Side-chain edits in a nanobody against Alicyclobacillus thioredoxin 1

This site on Alicyclobacillus thioredoxin 1 places a tryptophan and several small nonpolar side chains among acidic residues and loop backbone. A binder must cover the nonpolar surface without stranding polar groups away from water. All structures and outcomes here are computed, not measured.

Target sequence: MTELQCITSENVSVLAVKHSHLFLLADADWCEASQLFRKVVDEVRKECPDQFFWACIQADKEEDFCNRYGVQAVPSLLIFLQGSLFRRMVGYKSKEDLISQLADVWIQ

Starting nanobody: DVQLVESGGGLVQPGGSLRLSCAASGRTLSGRATGWFRQAPGKAREFVVAIAGGVTYGDAVSLEGRFTISRDNAKNTVYLQINSLRPEDTAVYYCASTDERTSGRLGNPLAYDYWGQGTLVTVSS

Folding the sequences together gives this model.
């Protein structure tokens, strides 16, 4: 299983511009909801096109990131399209719910 | 010094709701982490939910979204809204706060410097 790459606040904008799709999981490794949602994210991302870039960021260690992008709860999944924040999805979601909410992102 | 006083506990029927309050004195809660813990008879104190830096942390799956934390800075008070109460929610509920700086792992009771006396929630069976 390929692990999500963890990044820092400084890397987010560079990676968002570098990749057409950046899916960024804001989590906290001690938080059970984040741990469970990370498993869902791992399942979903293996079904996605290779050009989609997935990463995680530790919200409890990256306060500047949370302030800049309006992260108010973990887990949250942030979707960047062509360098700009497109969507912020808050809270745990099942695999089915996550796939449902990503359907319109495939069209971009 | 900092004092935390919980209130709002009591006897409720299954399916009911309660809002617990944690009123702080001595220092403001803004800029600190505040958490709710609970301890059922014969069990270890367990993490419920916390708020720090405007971000909430909790066990959403285990709690099924039934526990919501909020903060009212004007009243220097943190709330715990508990919905759809079940008999297994019976416990003493404790409010806790860090010192002036946010501690790391907020699910760990040792991360907190100040504790209230607790408020008992009893859900009838």
């Amino acid at each position: 299983m390929t692990e999500l790459q963890c990044i820092t606040s400084e890397n987010v904008s560079v990676l968002a511009v570098k990749h057409s799709h950046l899916f960024l999981l804001a989590d906290a490794d001690w938080c059970e909801a984040s741990q469970l949602f990370r498993k869902v994210v791992d399942e979903v991302r293996k079904e996605c096109p290779d050009q989609f870039f997935w990463a995680c960021i530790q919200a409890d260690k990256e306060e500047d990131f949370c302030n800049r992008y309006g992260v108010q709860a973990v887990p949250s999944l942030l979707i960047f399209l062509q360098g700009s924040l497109f969507r912020r999805m808050v809270g745990y979601k099942s695999k089915e719910d996550l796939i449902s909410q990503l359907a319109d992102v495939w069209i971009q | 010094d900092v004092q935390l006083v919980e209130s709002g506990g009591g006897l409720v029927q299954p399916g009911g709701s309660l809002r617990l309050s944690c009123a702080a004195s001595g220092r403001t809660l803004s800029g600190r982490a505040t958490g709710w813990f609970r301890q059922a008879p014969g069990k270890a104190r367990e993490f419920v939910v916390a708020i720090a830096g405007g971000v909430t942390y909790g066990d959403a799956v285990s709690l099924e979204g039934r526990f919501t934390i909020s903060r009212d800075n004007a009243k220097n008070t943190v709330y715990l809204q508990i919905n759809s109460l079940r008999p297994e929610d019976t416990a003493v509920y404790y409010c806790a706060s860090t010192d002036e700086r946010t501690s790391g792992r907020l699910g760990n009771p040792l991360a907190y410097d100040y504790w209230g006396q607790g408020t008992l929630v009893t859900v009838s069976s």

Numbering is sequential along each chain and follows no antibody scheme. Residues belong to the binder unless marked as the target's. Initially, CDR2 pairs the backbone of T56 with target Q72 and V74, and sets Y57 against target A28, W30, D60 and V74. Framework F47 and CDR3 residues R105 and L106 also meet target W30. Each trial edits the parent sequence, meaning the best design so far.

In trial 1, V55->W/Y57->H/R105->W is predicted to bind far worse than the parent sequence. No reliable pose emerges. The edits enlarge a valine lying against target C66, Q72 and A73, shrink the tyrosine and remove the charge paired with target D29, and any of these could be responsible.

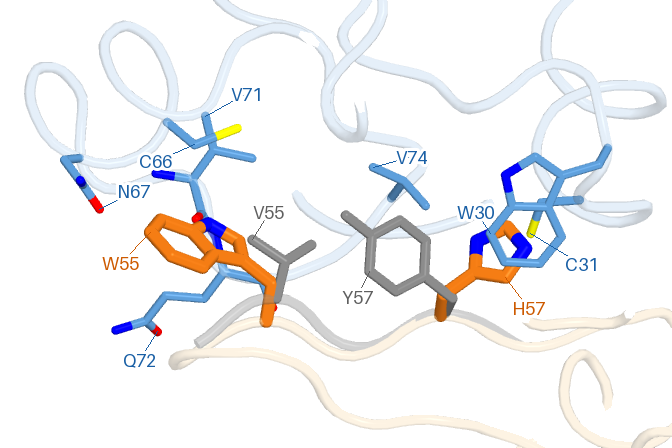
V55->W/Y57->H overlaid on the parent pose near target W30, C66 and Q72, with old side chains gray, new ones orange and target residues blue. Only one of the repeated predictions is pictured each time, with dashes for its possible hydrogen bonds; a bond that most other predictions lack is treated as absent in the text.

With D59->S in trial 2, the modelled hold on the target tightens greatly. The aspartate sat against the similarly charged target E32, whereas serine only grazes target E32 and A33. A60 gains packing and a backbone hydrogen bond with target E32, and L63 meets target A33. Relief of repulsion probably outweighs losing the R105 salt bridge and the V61 contacts with target L36 and Y92. The edit is carried forward.

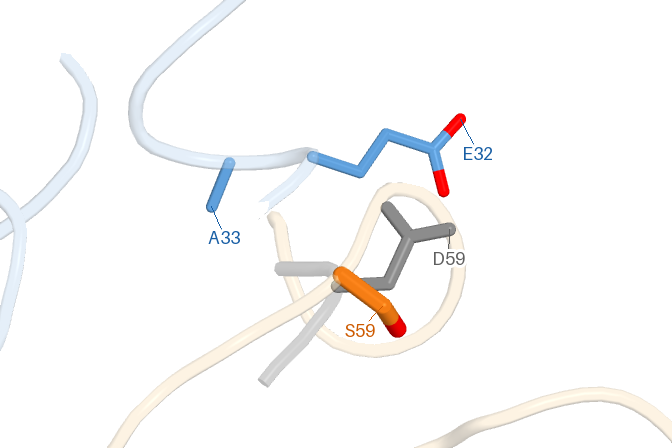
D59->S beside target E32 and A33.

Incorporating Y57->Q/S59->K/L106->E in trial 3 reduces predicted affinity. The binder docks differently, with K59 pairing its backbone with target Y92 and E106 forming a salt bridge to target R88. These gains apparently fail to replace the packing that Y57 and L106 supplied around target W30.

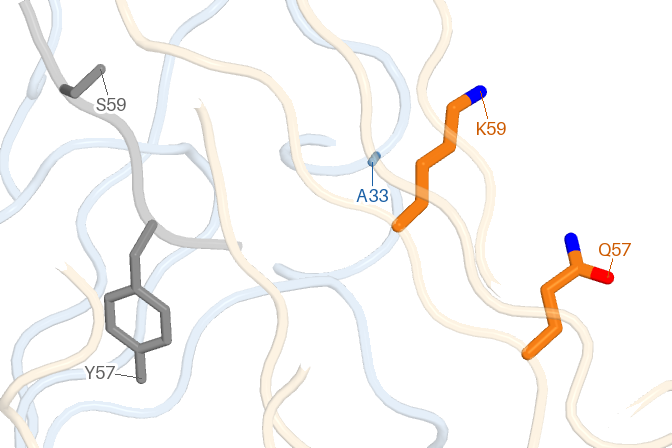
Y57->Q/S59->K near target A33, with the old binder overlaid on the new pose.

Versus the parent sequence, G54->S/Y57->M/S59->D in trial 4 is expected to bind far worse. Its placement is uncertain, but it restores the unfavorable aspartate of the starting design, and losing the aromatic ring beside target W30 may add to the cost.

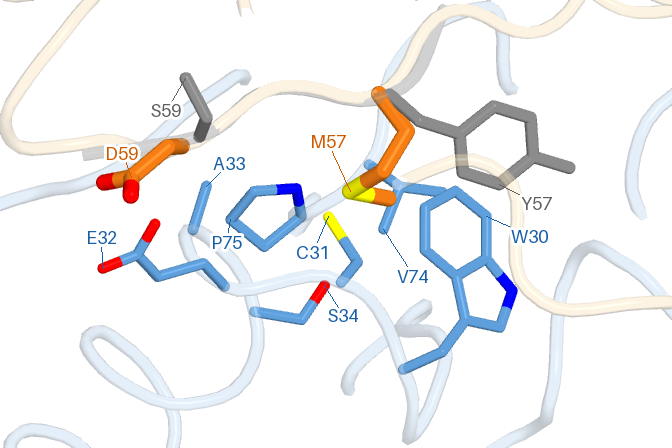
Y57->M/S59->D overlaid on the parent pose near target W30, E32 and V74.

With Y57->S/S59->T/G104->A/L106->I in trial 5, the computed hold loosens sharply. Of the tyrosine's partners, S57 keeps only target W30, suggesting that serine is too small for this space. The pose shifts, and backbone hydrogen bonds disappear between residue 104 and target W30 and between A60 and target E32.

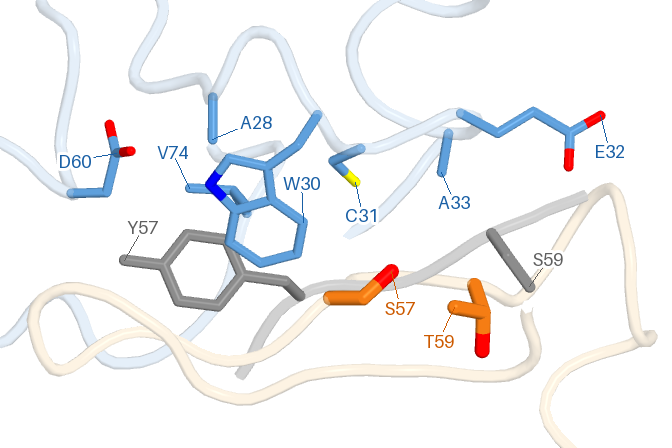
Y57->S/S59->T with target W30, A33 and V74.

Incorporating G54->S/Y57->F/G58->R in trial 6 greatly reduces predicted affinity. No dependable complex results. Arginine may fit poorly where G58 skimmed target C31, E32, A33 and V74, but its effect cannot be separated from the lost tyrosine hydroxyl or the added serine.

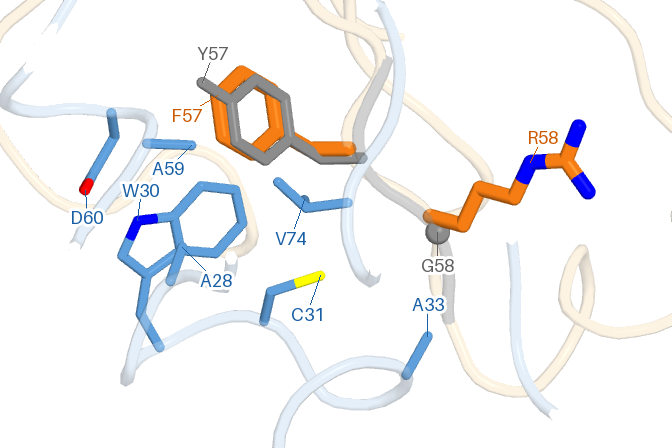
Y57->F/G58->R with target W30, A33 and V74.

In trial 7, V55->Y/T56->N/G104->I is modelled to bind far worse than the parent sequence. The new contacts are unresolved. All three edits add bulk at or beside backbone hydrogen bonds to target Q72, V74 or W30, which could obstruct the close approach those bonds need.

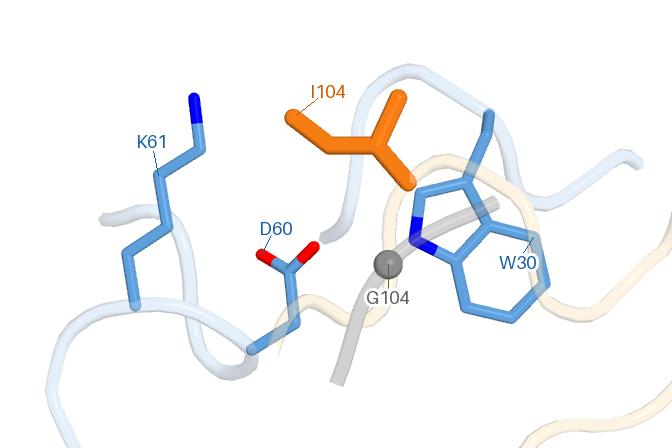
G104->I overlaid on the parent pose near target W30, D60 and K61.

When T56->S/S59->D/R105->K is present in trial 8, the predicted hold loosens greatly. S56 keeps the hydrogen bonds to target Q72 and V74, and K105 still rests on target W30, although G104 loses its bond there. Given trial 2, the aspartate is the likeliest cause, even though it makes no lasting contact here.

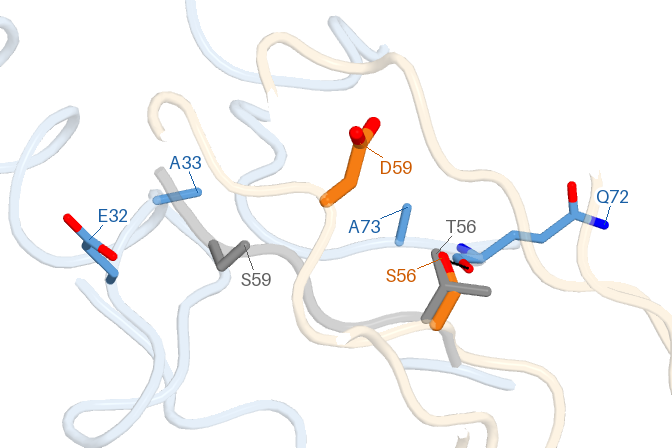
T56->S/S59->D with target E32, A33 and Q72.

Incorporating G58->A/S59->I/R105->T in trial 9 sharply lowers computed affinity. A58 and I59 make only faint contact, and T105 stays on target W30. Y57 gains a hydrogen bond to the backbone of target D60 and V61 gains packing, but the A60 and L63 contacts acquired in trial 2 vanish, which may matter more.

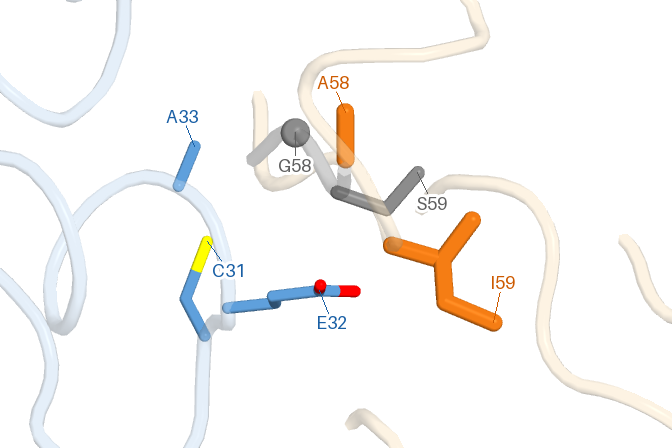
G58->A/S59->I with target C31, E32 and A33.

Versus the parent sequence, G54->D/G104->Y/L106->I in trial 10 is predicted to bind far worse. Without a trustworthy pose, the cause is unclear. Possibilities include bringing a carboxylate to an acidic site and crowding CDR3 against target W30.

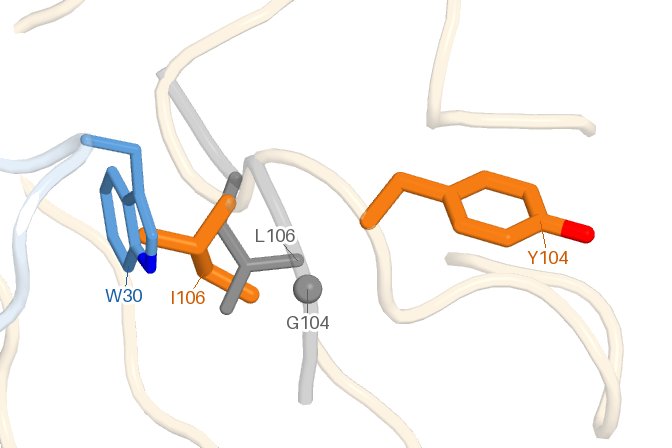
G104->Y/L106->I overlaid on the parent pose beside target W30.

With Y57->L/G58->R/S103->N/G107->V in trial 11, the hold is expected to weaken greatly. The binder cannot be placed with confidence. The edits remove the tyrosine ring, replace a serine that bonded to the backbone of target D60 and enlarge two glycines at the interface, so several disruptions may combine.

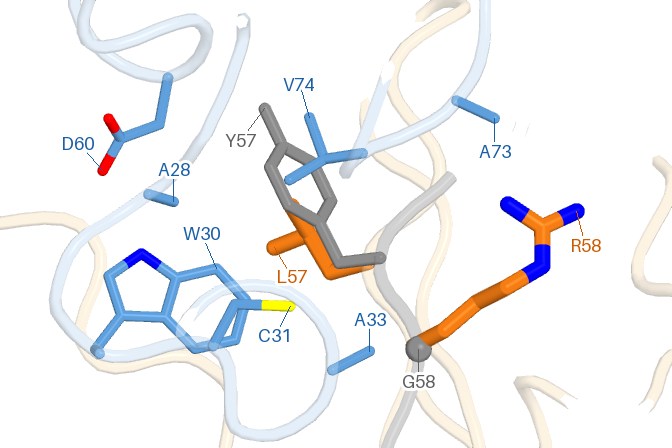
Y57->L/G58->R overlaid on the parent pose near target W30, A33 and V74.

Incorporating G104->R in trial 12 leaves predicted affinity about the same. Arginine merely brushes target W30, losing the glycine's backbone hydrogen bond, while R105 regains its salt bridge to target D29. These changes may cancel, and the edit is not kept.

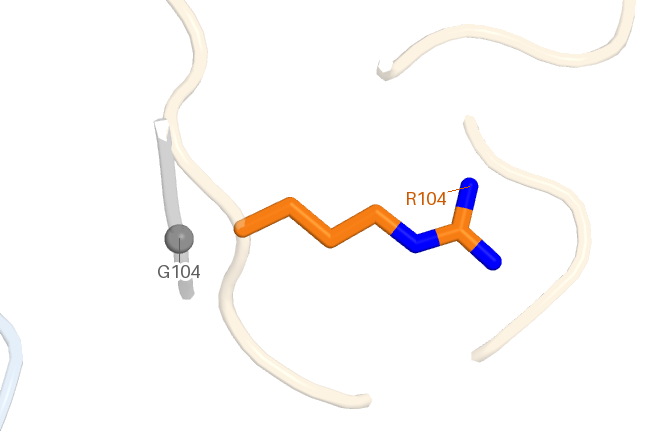
G104->R, with no target residue close enough to be drawn.

In trial 13, Y57->W/S103->Y/G104->M/R105->I is computed to bind far worse than the parent sequence. No credible pose is available to explain why. Three side chains grow around target W30 and D60, so crowding is plausible, although trial 12 shows that position 104 alone can accept a long side chain.

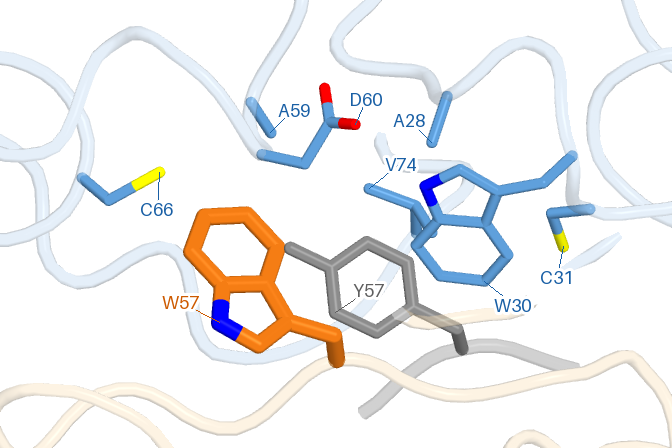
Y57->W with target A28, W30, D60 and V74.

With G53->S/V55->I/T56->S in trial 14, the predicted hold tightens. S53 forms a hydrogen bond to target E63, where glycine had no stable contact. I55 keeps the packing against target C66, Q72 and A73, and S56 preserves the backbone pairing. The new bond and the larger nonpolar side chain may both help, though neither is tested alone. All three edits are carried forward.

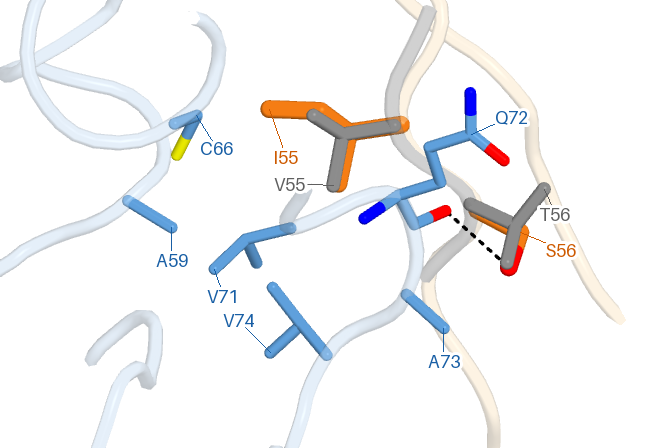
V55->I/T56->S with target C66, Q72, A73 and V74.

Incorporating A52->K/G58->Y/L106->F/N108->D in trial 15 boosts modelled affinity. K52 turns an unengaged position into a salt bridge with target E63. Y58 replaces glancing contacts with backbone hydrogen bonds to target A33 and V74 and packing against target A73. F106 stays on target W30, and residue 108 still has no persistent partner. S53 and I55 settle against target E63, while I55 leaves target A73 and L63 leaves target A33 and L36. Charge pairing and extended backbone bonding plausibly share the credit. All four edits are kept.

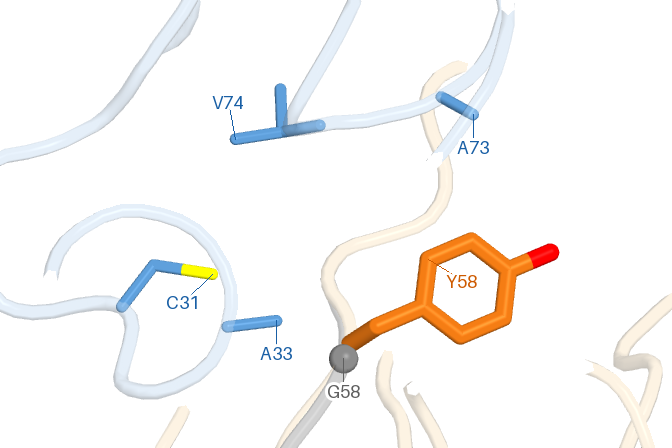
G58->Y with target C31, A33, A73 and V74.

Versus the parent sequence, K52->Y/S53->K/Y57->M in trial 16 is expected to bind far worse. The pose is undetermined. Replacing both polar partners of target E63 along with the ring against target W30 probably weakens two parts of the interface at once.

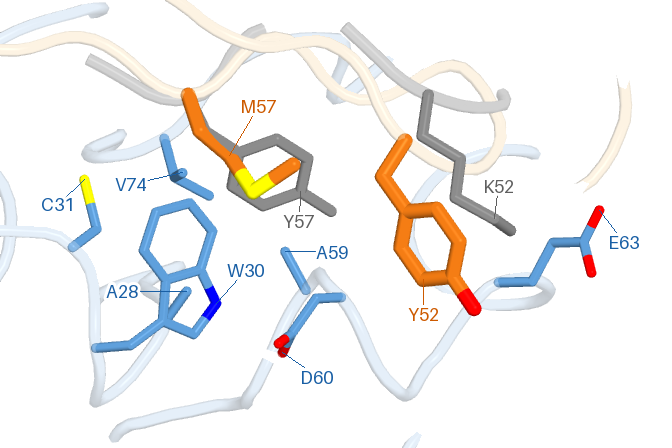
K52->Y/Y57->M with target W30, E63 and V74.

With G107->W in trial 17, the computed hold loosens. The new indole lies against target W30, which glycine only skirted, but R105 loses its own contact there. The two side chains may compete for the same surface, and the edit is dropped.

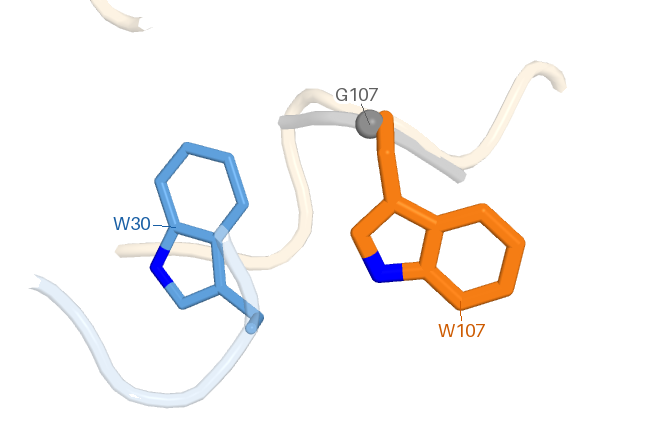
G107->W beside target W30.

The best design is that of trial 15, predicted to bind far better than the start, with a confidently modelled interface. It carries A52->K/G53->S/V55->I/T56->S/G58->Y/D59->S/L106->F/N108->D.

Final sequence: DVQLVESGGGLVQPGGSLRLSCAASGRTLSGRATGWFRQAPGKAREFVVAIKSGISYYSAVSLEGRFTISRDNAKNTVYLQINSLRPEDTAVYYCASTDERTSGRFGDPLAYDYWGQGTLVTVSS

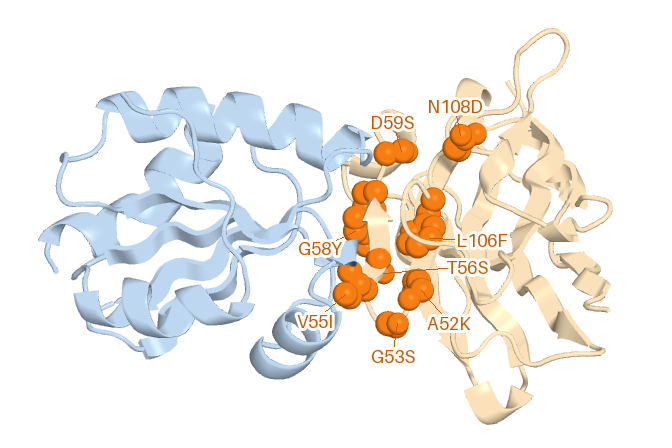
The final complex, with the target pale blue, the binder pale orange and side chains that differ from the start as orange spheres.

The predictions favor an interface carried by CDR2, with S56 and Y58 pairing backbone to backbone with target Q72, V74 and A33. They favor a lysine at 52 and a small hydrogen-bond donor at 53 facing target E63, and a branched aliphatic residue at 55 against target C66, although these arrive only in combination. Tyrosine appears best retained at 57, where every replacement fares worse, always alongside other edits. F47, R105 and a nonpolar residue at 106 complete the cover over target W30.

The clearest predicted preference is for a small neutral serine over aspartate at 59, near target E32. The predictions also argue against tryptophan at 107 and, with less certainty, against large aromatics at 55, arginine at 58 and replacement of G54.